A helical minibinder for a phage integrase SAM-like domain-containing protein

Let us begin with a tyrosine, sitting on a loop between helices and offering a binder both an aromatic ring and a hydroxyl. It belongs to our target, a phage integrase SAM-like domain-containing protein, or possibly one domain of it. Every structure and binding effect here is computed, and none is measured at the bench.

The target: MIYNPNKEIDVQNAITRLKWLVSNKKIFEIKQKREKRSIAQNSYLHLILSWFGLQTGYTLQEVKQEIFKKHVNPELFYEGDKNGVVTIQKWLSTSDLNTQEMTLAIDKFRDFASKEAGIYLPEPKDLAMLQDIEIEISKQSSKQYL

Our 66-residue starting binder: DIIEDIYRRMLDMIERFLDSAVGRRYFGPDGKSLLREIERRMSRREMMRFFSIMIDLMRALEEAAQ

A model of the two together, with the target as the first chain:
């Protein structure tokens, strides 16, 4: 059940539902619903991850999972261990971050790329360089030097 | 170590280019030997910045050769 606190009726309904659950001794869970990111930020992320991959010989998936999430931003994406006979690490998807969290993650990735790999990733406002990168990504269809 | 793996992948890309017909045309048959000599004289961070410049350059040279 999703309640929007900007709507007074939703606040009242949330309180009423909580009171009922407590009174009836029901097991319940309360979660924060995160706002979705804009389409423009998703497109920007895809471009800079793809560009990093082209400059380093990693695939887009490798850059996203092993570098962007696990190496650069573990504090944002690491959810915790699932306990049992074996320990399994759990990692959030990039789709699970809101706009502010993703901006922070992107800023850290751009800093890592510059300082540790010598790769400049343009800011979202640098439309000319983003267009040049997009063109180059499209030119490099399937084969690189091997 | 992820940084070491990035270094090795970028180096491999440049060496493959230097072995190619385009790379030999612009840098001669001993381009890889020169690259190794540069590597001995630079820090890792300096070398990574150099790699980025070289990768941009090699794409431009490949396009010019088409």
């Amino acid at each position: 059940m999703i309640y929007n606190p900007n709507k007074e009726i939703d606040v009242q309904n949330a309180i009423t539902r909580l009171k009922w659950l407590v009174s009836n001794k029901k097991i319940f869970e309360i979660k924060q619903k995160r706002e979705k990111r804009s389409i423009a930020q998703n497109s920007y992320l895809h471009l800079i991850l793809s560009w990093f991959g082209l400059q380093t010989g990693y695939t887009l998936q490798e850059v996203k999972q092993e570098i962007f999430k696990k190496h650069v931003n573990p504090e944002l994406f690491y959810e915790g261990d699932k306990n049992g006979v074996v320990t399994i690490q759990k990692w959030l998807s990039t789709s699970d971050l809101n706009t502010q969290e993703m901006t922070l993650a992107i800023d850290k990735f751009r800093d890592f790329a510059s300082k540790e790999a010598g790769i400049y990733l343009p800011e979202p406002k640098d439309l000319a360089m983003l267009q040049d990168i997009e063109i180059e990504i499209s030119k490099q269809s399937s084969k690189q030097y091997l | 170590d992820i940084i070491e793996d990035i270094y090795r992948r970028m180096l491999d890309m440049i060496e493959r280019f230097l072995d190619s017909a385009v790379g030999r045309r612009y840098f001669g048959p001993d381009g890889k030997s020169l690259l190794r000599e540069i590597e001995r004289r630079m820090s890792r961070r300096e070398m990574m910045r150099f790699f980025s410049i070289m990768i941009d350059l090699m794409r431009a040279l490949e396009e010019a050769a088409q």

That tyrosine is Tyr58. The binder's first helix lies against it, while the fourth reaches the target's Gln55 and Gly118. Each trial mutates the best binder so far, the parent sequence. Mutated residues are always the binder's, and the partners they touch are the target's.

Trial 1. We put glutamate in place of Ser33, serine in place of Met48 and asparagine in place of Ser52. Ser33 has no steady partner, Met48 rests on Ala117, and Ser52 hydrogen-bonds to the Gly118 backbone. As I read the prediction, this is a gain for binding, and we have a new parent. Ser48 still touches Ala117, while Asn52 keeps the backbone bond, adds one to Gln55 and packs against Gly118 and Ile119. Its longer amide may help by bridging helix and loop, though no mutation is tested alone.

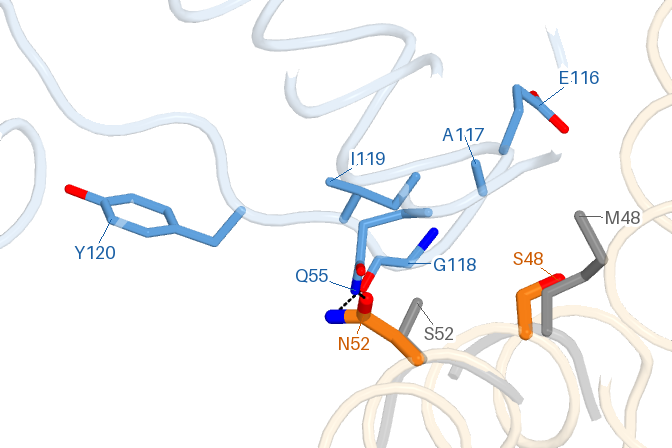
Asparagine in place of Ser52 and serine in place of Met48, with old side chains gray, new ones orange, and target residues including Gln55, Ala117 and Gly118 blue. In every panel, a dashed line is a polar contact in that particular model; the text follows the consensus of the predictions, so the two can differ.

Trial 2. Next come alanine in place of Ile3, glutamine in place of Arg9 and leucine in place of Met10. Ile3 contacts Phe112 and Glu116, and Met10 contacts Thr56. Arg9 lies on Tyr58, bonds to the Gly57 backbone and pairs with Glu62. When this is modeled, the complex is greatly destabilized. No reliable pose emerges, perhaps because the first helix gives up both nonpolar bulk and a charge.

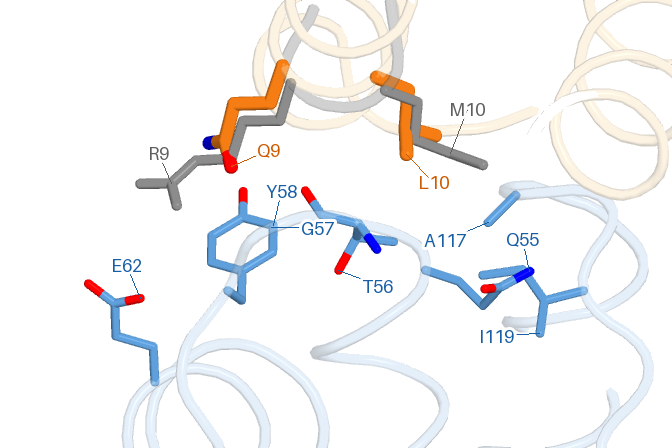
Glutamine in place of Arg9 and leucine in place of Met10, overlaid on the parent's pose near Thr56, Tyr58 and Glu62.

Trial 3. Now take arginine in place of Asp5, threonine in place of Ile55 and alanine in place of Arg59. Asp5 hydrogen-bonds to Tyr58, and Ile55 leans on Gln55. Arg59 bonds to Gln55 and the Leu54 backbone, and touches Glu136 and Gln140. This binder is predicted to underperform the parent badly. Its placement is uncertain, but alanine cannot make Arg59's side-chain bonds, a plausible cost.

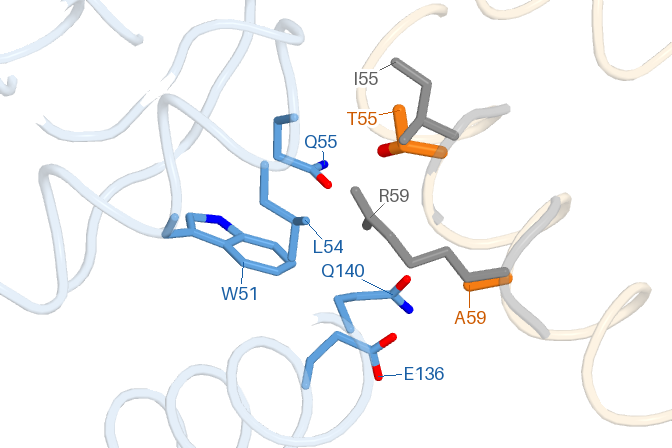
Alanine in place of Arg59 and threonine in place of Ile55, overlaid on the parent's pose near Leu54, Gln55 and Glu136.

Trial 4. We try arginine in place of both Ile6 and Met13, with tryptophan in place of Arg45. Ile6 nestles against Tyr58, Ile67 and Phe112, Met13 meets Gln55 and Thr56, and Arg45 binds Glu116 and the Lys115 backbone. One would expect this variant to bind far more weakly. It docks differently: Arg6 reaches Glu62, Arg13 has no steady partner, and Trp45 takes over Ile6's patch. That patch seems to prefer a ring to a charge.

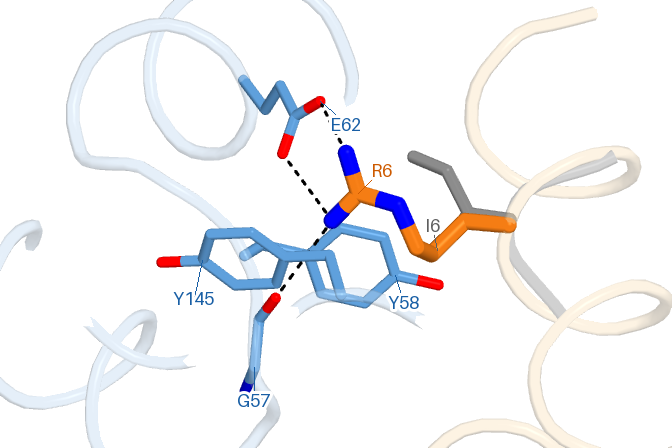
Arginine in place of Ile6 near Gly57, Tyr58 and Glu62, with the parent overlaid on the variant's pose.

Trial 5. Here we have lysine in place of Met13, which touches Gln55 and Thr56, and lysine in place of Ala60, which has no steady partner. From what the model says, the pair likely enhances binding, and both carry forward. Lys13 keeps only Gln55, Lys60 stays free, and the binder's Met10 gains Ala117. These small shifts do not clearly explain the gain.

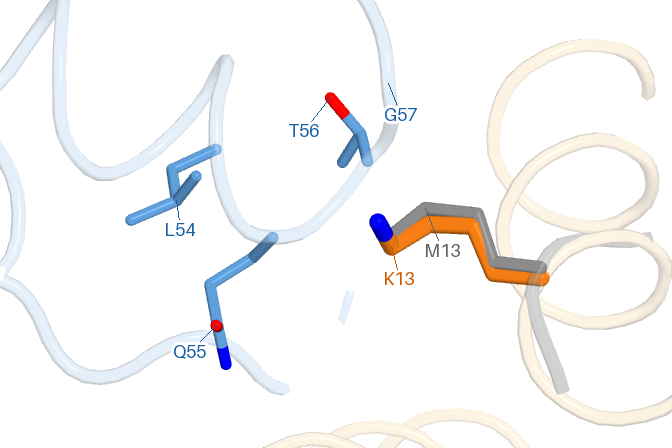
Lysine in place of Met13, beside Gln55 and Thr56.

Trial 6. Consider glutamine in place of Ile6, arginine in place of Lys13 and aspartate in place of Ser48. The old residues touch the Tyr58, Ile67 and Phe112 patch, Gln55, and Ala117, respectively. This variant is predicted to be a much weaker binder than the parent, with no dependable pose. As in trial 4, I suspect the polar group at position 6, although both trials also carry Arg13.

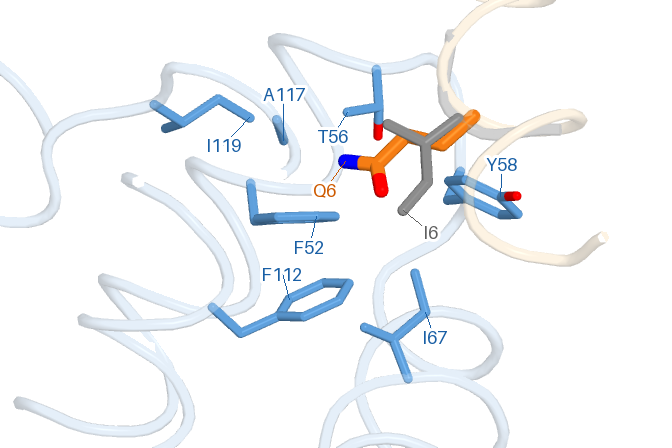
Glutamine in place of Ile6, overlaid on the parent's pose among Tyr58, Ile67 and Phe112.

Trial 7. We put tyrosine in place of Ile2, phenylalanine in place of Arg9 and glutamate in place of Asp56. Ile2 touches Tyr58, Ile67 and His71, Arg9 holds Gly57 and Tyr58, and Asp56 bonds to Gln55. The way I see the prediction, this is a heavy loss for binding. The model cannot settle on a pose; the rings may crowd the site, and phenylalanine cannot supply Arg9's hydrogen bond.

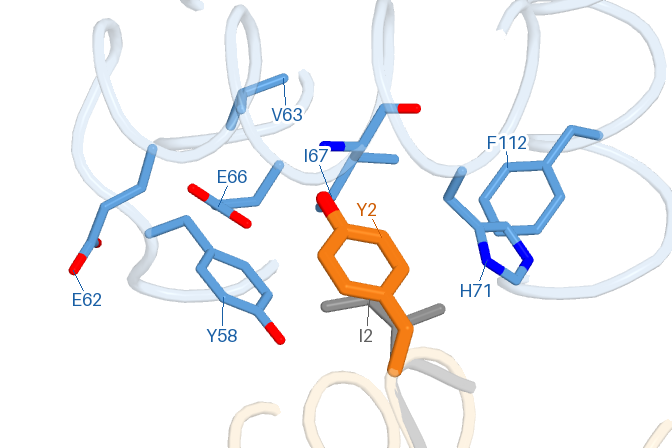
Tyrosine in place of Ile2, overlaid on the parent's pose near Tyr58, Ile67 and His71.

Trial 8. Serine goes in place of both Ile3, which rests on Phe112 and Glu116, and Arg49, which only grazes Gly118. In the model, the complex is severely destabilized and has no trustworthy arrangement. Stripping the nonpolar cover from Phe112 is the likelier cause.

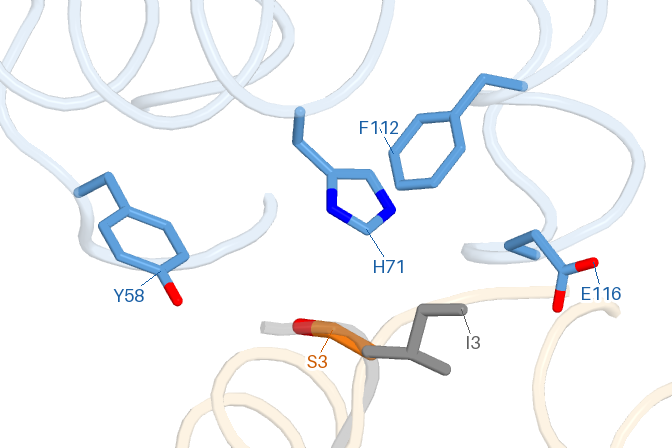
Serine in place of Ile3, overlaid on the parent's pose near Phe112 and Glu116.

Trial 9. Now try leucine in place of that same Ile3, and glutamine in place of Arg45, the partner of Lys115 and Glu116. This binder is predicted to underperform the parent. Leu3 keeps the same neighbors and Gln45 keeps the Lys115 backbone bond, but the salt bridge to Glu116 disappears. The missing charge may explain it, though leucine's shape could also matter.

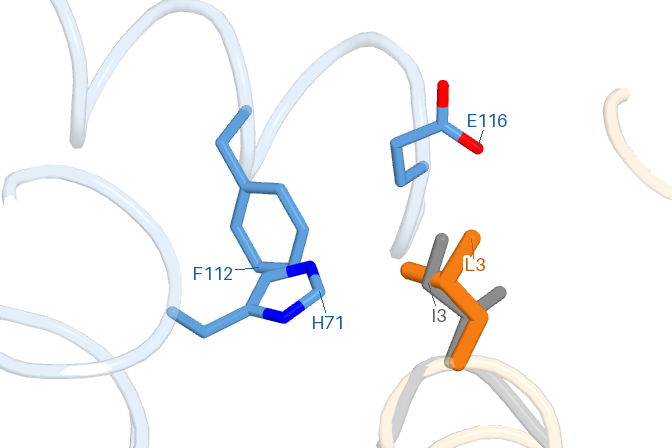
Leucine in place of Ile3, beside Phe112 and Glu116.

Trial 10. Next are glutamine in place of Lys13, threonine in place of Arg49 and alanine in place of Glu63. Lys13 touches Gln55, Arg49 brushes Gly118, and Glu63 pairs with Lys139 while sitting near the like-charged Glu136. One would expect much weaker binding. Gln13 bonds to the Gln55 backbone and Thr49 still skims Gly118, but Ala63 loses its partners and the binder's Met10 leaves Ala117. The lost salt bridge may outweigh any relief from repulsion.

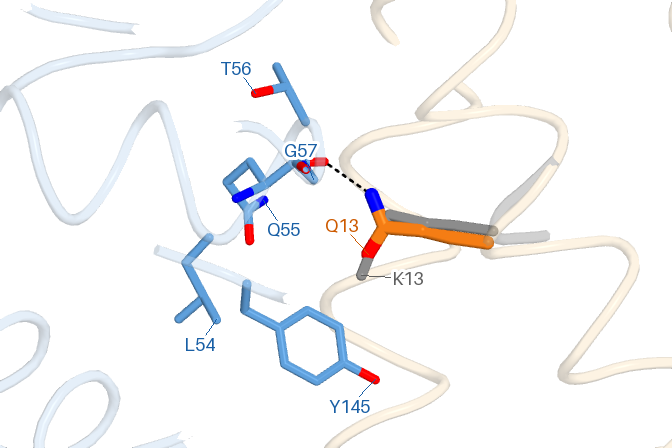
Glutamine in place of Lys13, near Gln55 and Thr56.

Trial 11. We take glutamate in place of Asp5, leucine in place of Asn52 and aspartate in place of Glu63. Asp5 bonds to Tyr58, Asn52 to Gln55 and the backbone of Ala117 and Gly118, and Glu63 pairs with Lys139. From what the model says, this likely diminishes binding sharply. Asp63 keeps its salt bridge, but Glu5 and Leu52 pack without hydrogen bonds, and the binder's Ile3, Met10 and Lys13 lose contacts. Position 52 probably needs a polar tip.

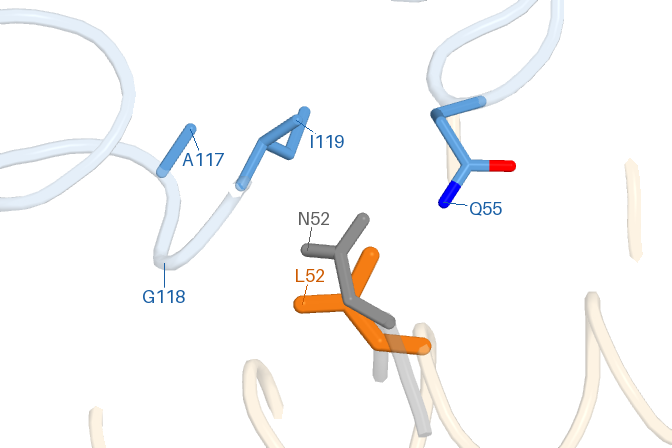
Leucine in place of Asn52, near Gln55, Gly118 and Ile119.

Trial 12. Here are lysine in place of Arg9, leucine in place of Met10 and alanine in place of Ile55. The old residues touch Gly57 and Tyr58, Thr56 and Ala117, and Gln55, respectively. This variant is computed to be a far weaker binder, without a credible pose. Charge alone may not replace arginine's flat head against Tyr58, but the other mutations could equally be responsible.

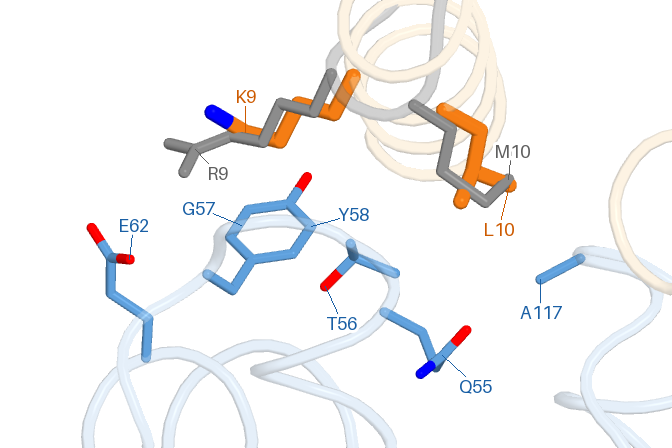
Lysine in place of Arg9 and leucine in place of Met10, near Thr56, Gly57 and Tyr58.

Trial 13. We combine glutamate in place of Asp5, leucine in place of Met10 and threonine in place of Ser48. Asp5 bonds to Tyr58, Met10 meets Thr56 and Ala117, and Ser48 touches Ala117. I read the prediction as a large loss for binding. Glu5 and Thr48 keep their partners, but the pose shifts, with Leu10 on Gln55, Thr56 and Ile119. The binder's Ile3 leaves Glu116, Ile6 trades Ile67 for Phe52, and Arg45 releases Lys115. Branched leucine may fit less easily than flexible methionine.

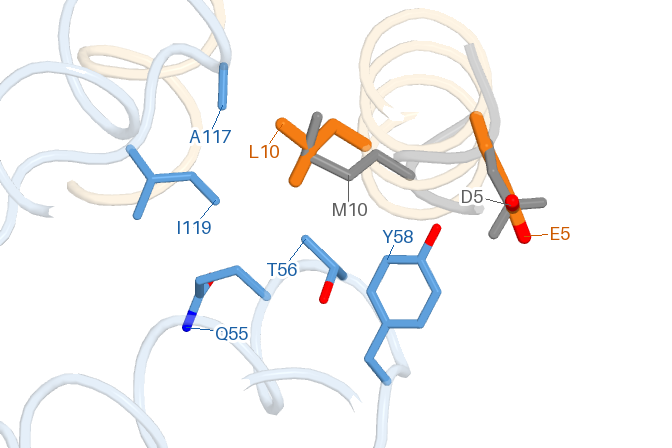
Leucine in place of Met10 and glutamate in place of Asp5, near Thr56, Tyr58 and Ile119.

Trial 14. Now come serine in place of Asp1, alanine in place of Ile53 and isoleucine in place of Asp56. Only Asp56 has a steady partner, bonding to Gln55. When this is modeled, the complex is stabilized, and the variant becomes the parent. Ile56 packs on Trp51, which the binder's Arg59 vacates. Elsewhere in the binder, Ile6 gains Phe52, Met10 trades Ala117 for Ile119, and Arg44 bonds to Glu116. Nonpolar contact with tryptophan may beat the old hydrogen bond, though the credit belongs to the set.

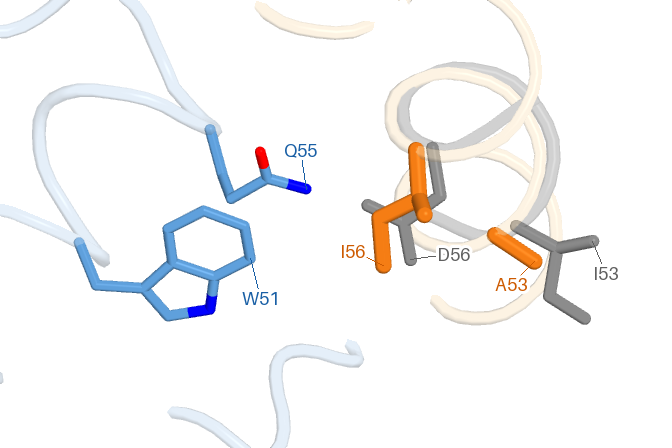
Isoleucine in place of Asp56 and alanine in place of Ile53, with Trp51 and Gln55.

Trial 15. We try methionine in place of Arg9, which holds Gly57 and Tyr58, and glutamate in place of Arg59, which binds Leu54, Gln55 and Glu136. This binder is predicted to fall far short of the parent, and no convincing pose appears. Both arginines' hydrogen-bond donors are gone, and Glu59 would probably repel Glu136.

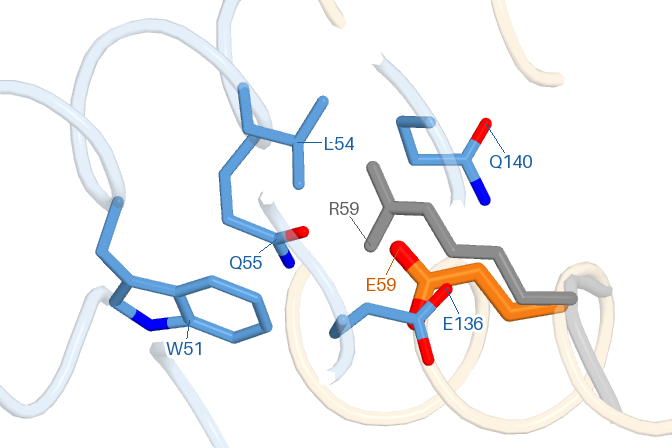
Glutamate in place of Arg59, overlaid on the parent's pose near Leu54, Gln55 and Glu136.

Trial 16. Take leucine in place of Arg9, histidine in place of Arg44 and asparagine in place of Arg49. These arginines engage Gly57 and Tyr58, Glu116, and Gly118, respectively. One would expect far weaker binding, and the model cannot place the binder reliably. Losing the Gly57 bond and Arg44's salt bridge could each contribute.

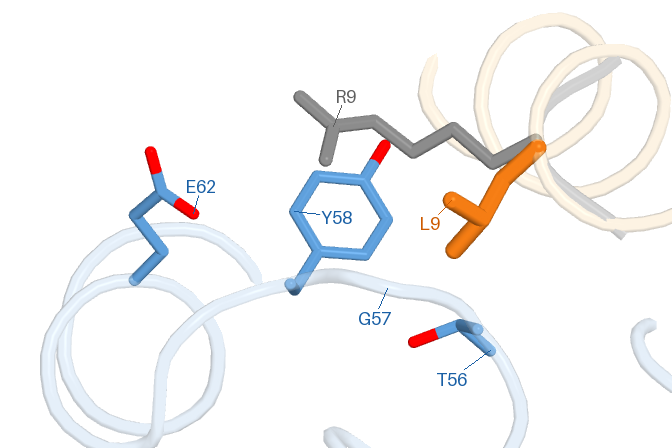
Leucine in place of Arg9, overlaid on the parent's pose near Gly57 and Tyr58.

The best design overall comes from trial 14 and carries the mutations of trials 1, 5 and 14. It is predicted to bind far better than the start, with a confidently modeled interface.

Its sequence: SIIEDIYRRMLDKIERFLDSAVGRRYFGPDGKELLREIERRMSRREMSRFFNAMIILMRKLEEAAQ

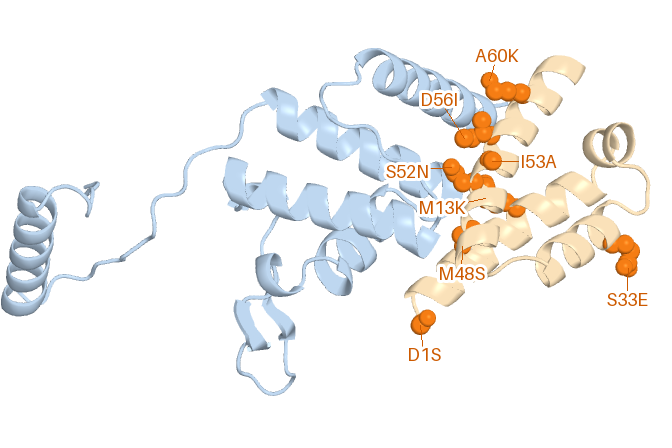
The final complex, with the target pale blue, the binder pale orange, and side chains that differ from the start as orange spheres.

So what does this target want? Since mutations always came in groups, these preferences are inferences. On the binder's first helix, the predictions favor isoleucines at 2, 3 and 6, covering the target's Phe52, Tyr58, Ile67, His71 and Phe112. They favor Arg9 at the Gly57 backbone, flexible Met10 on Thr56, and Lys13 beside Gln55.

On the fourth helix, they favor Arg44 and Arg45 facing the target's Glu116, a small Ser48 on Ala117, and Asn52 bridging Gln55 and Gly118. Isoleucines at 55 and 56 suit Gln55 and Trp51, while Arg59 and an acid at 63 complement Glu136 and Lys139. The predictions argue against small or polar residues on the nonpolar patch, leucine at 10 or 52, and giving up the arginines that grip the target's backbone and glutamates.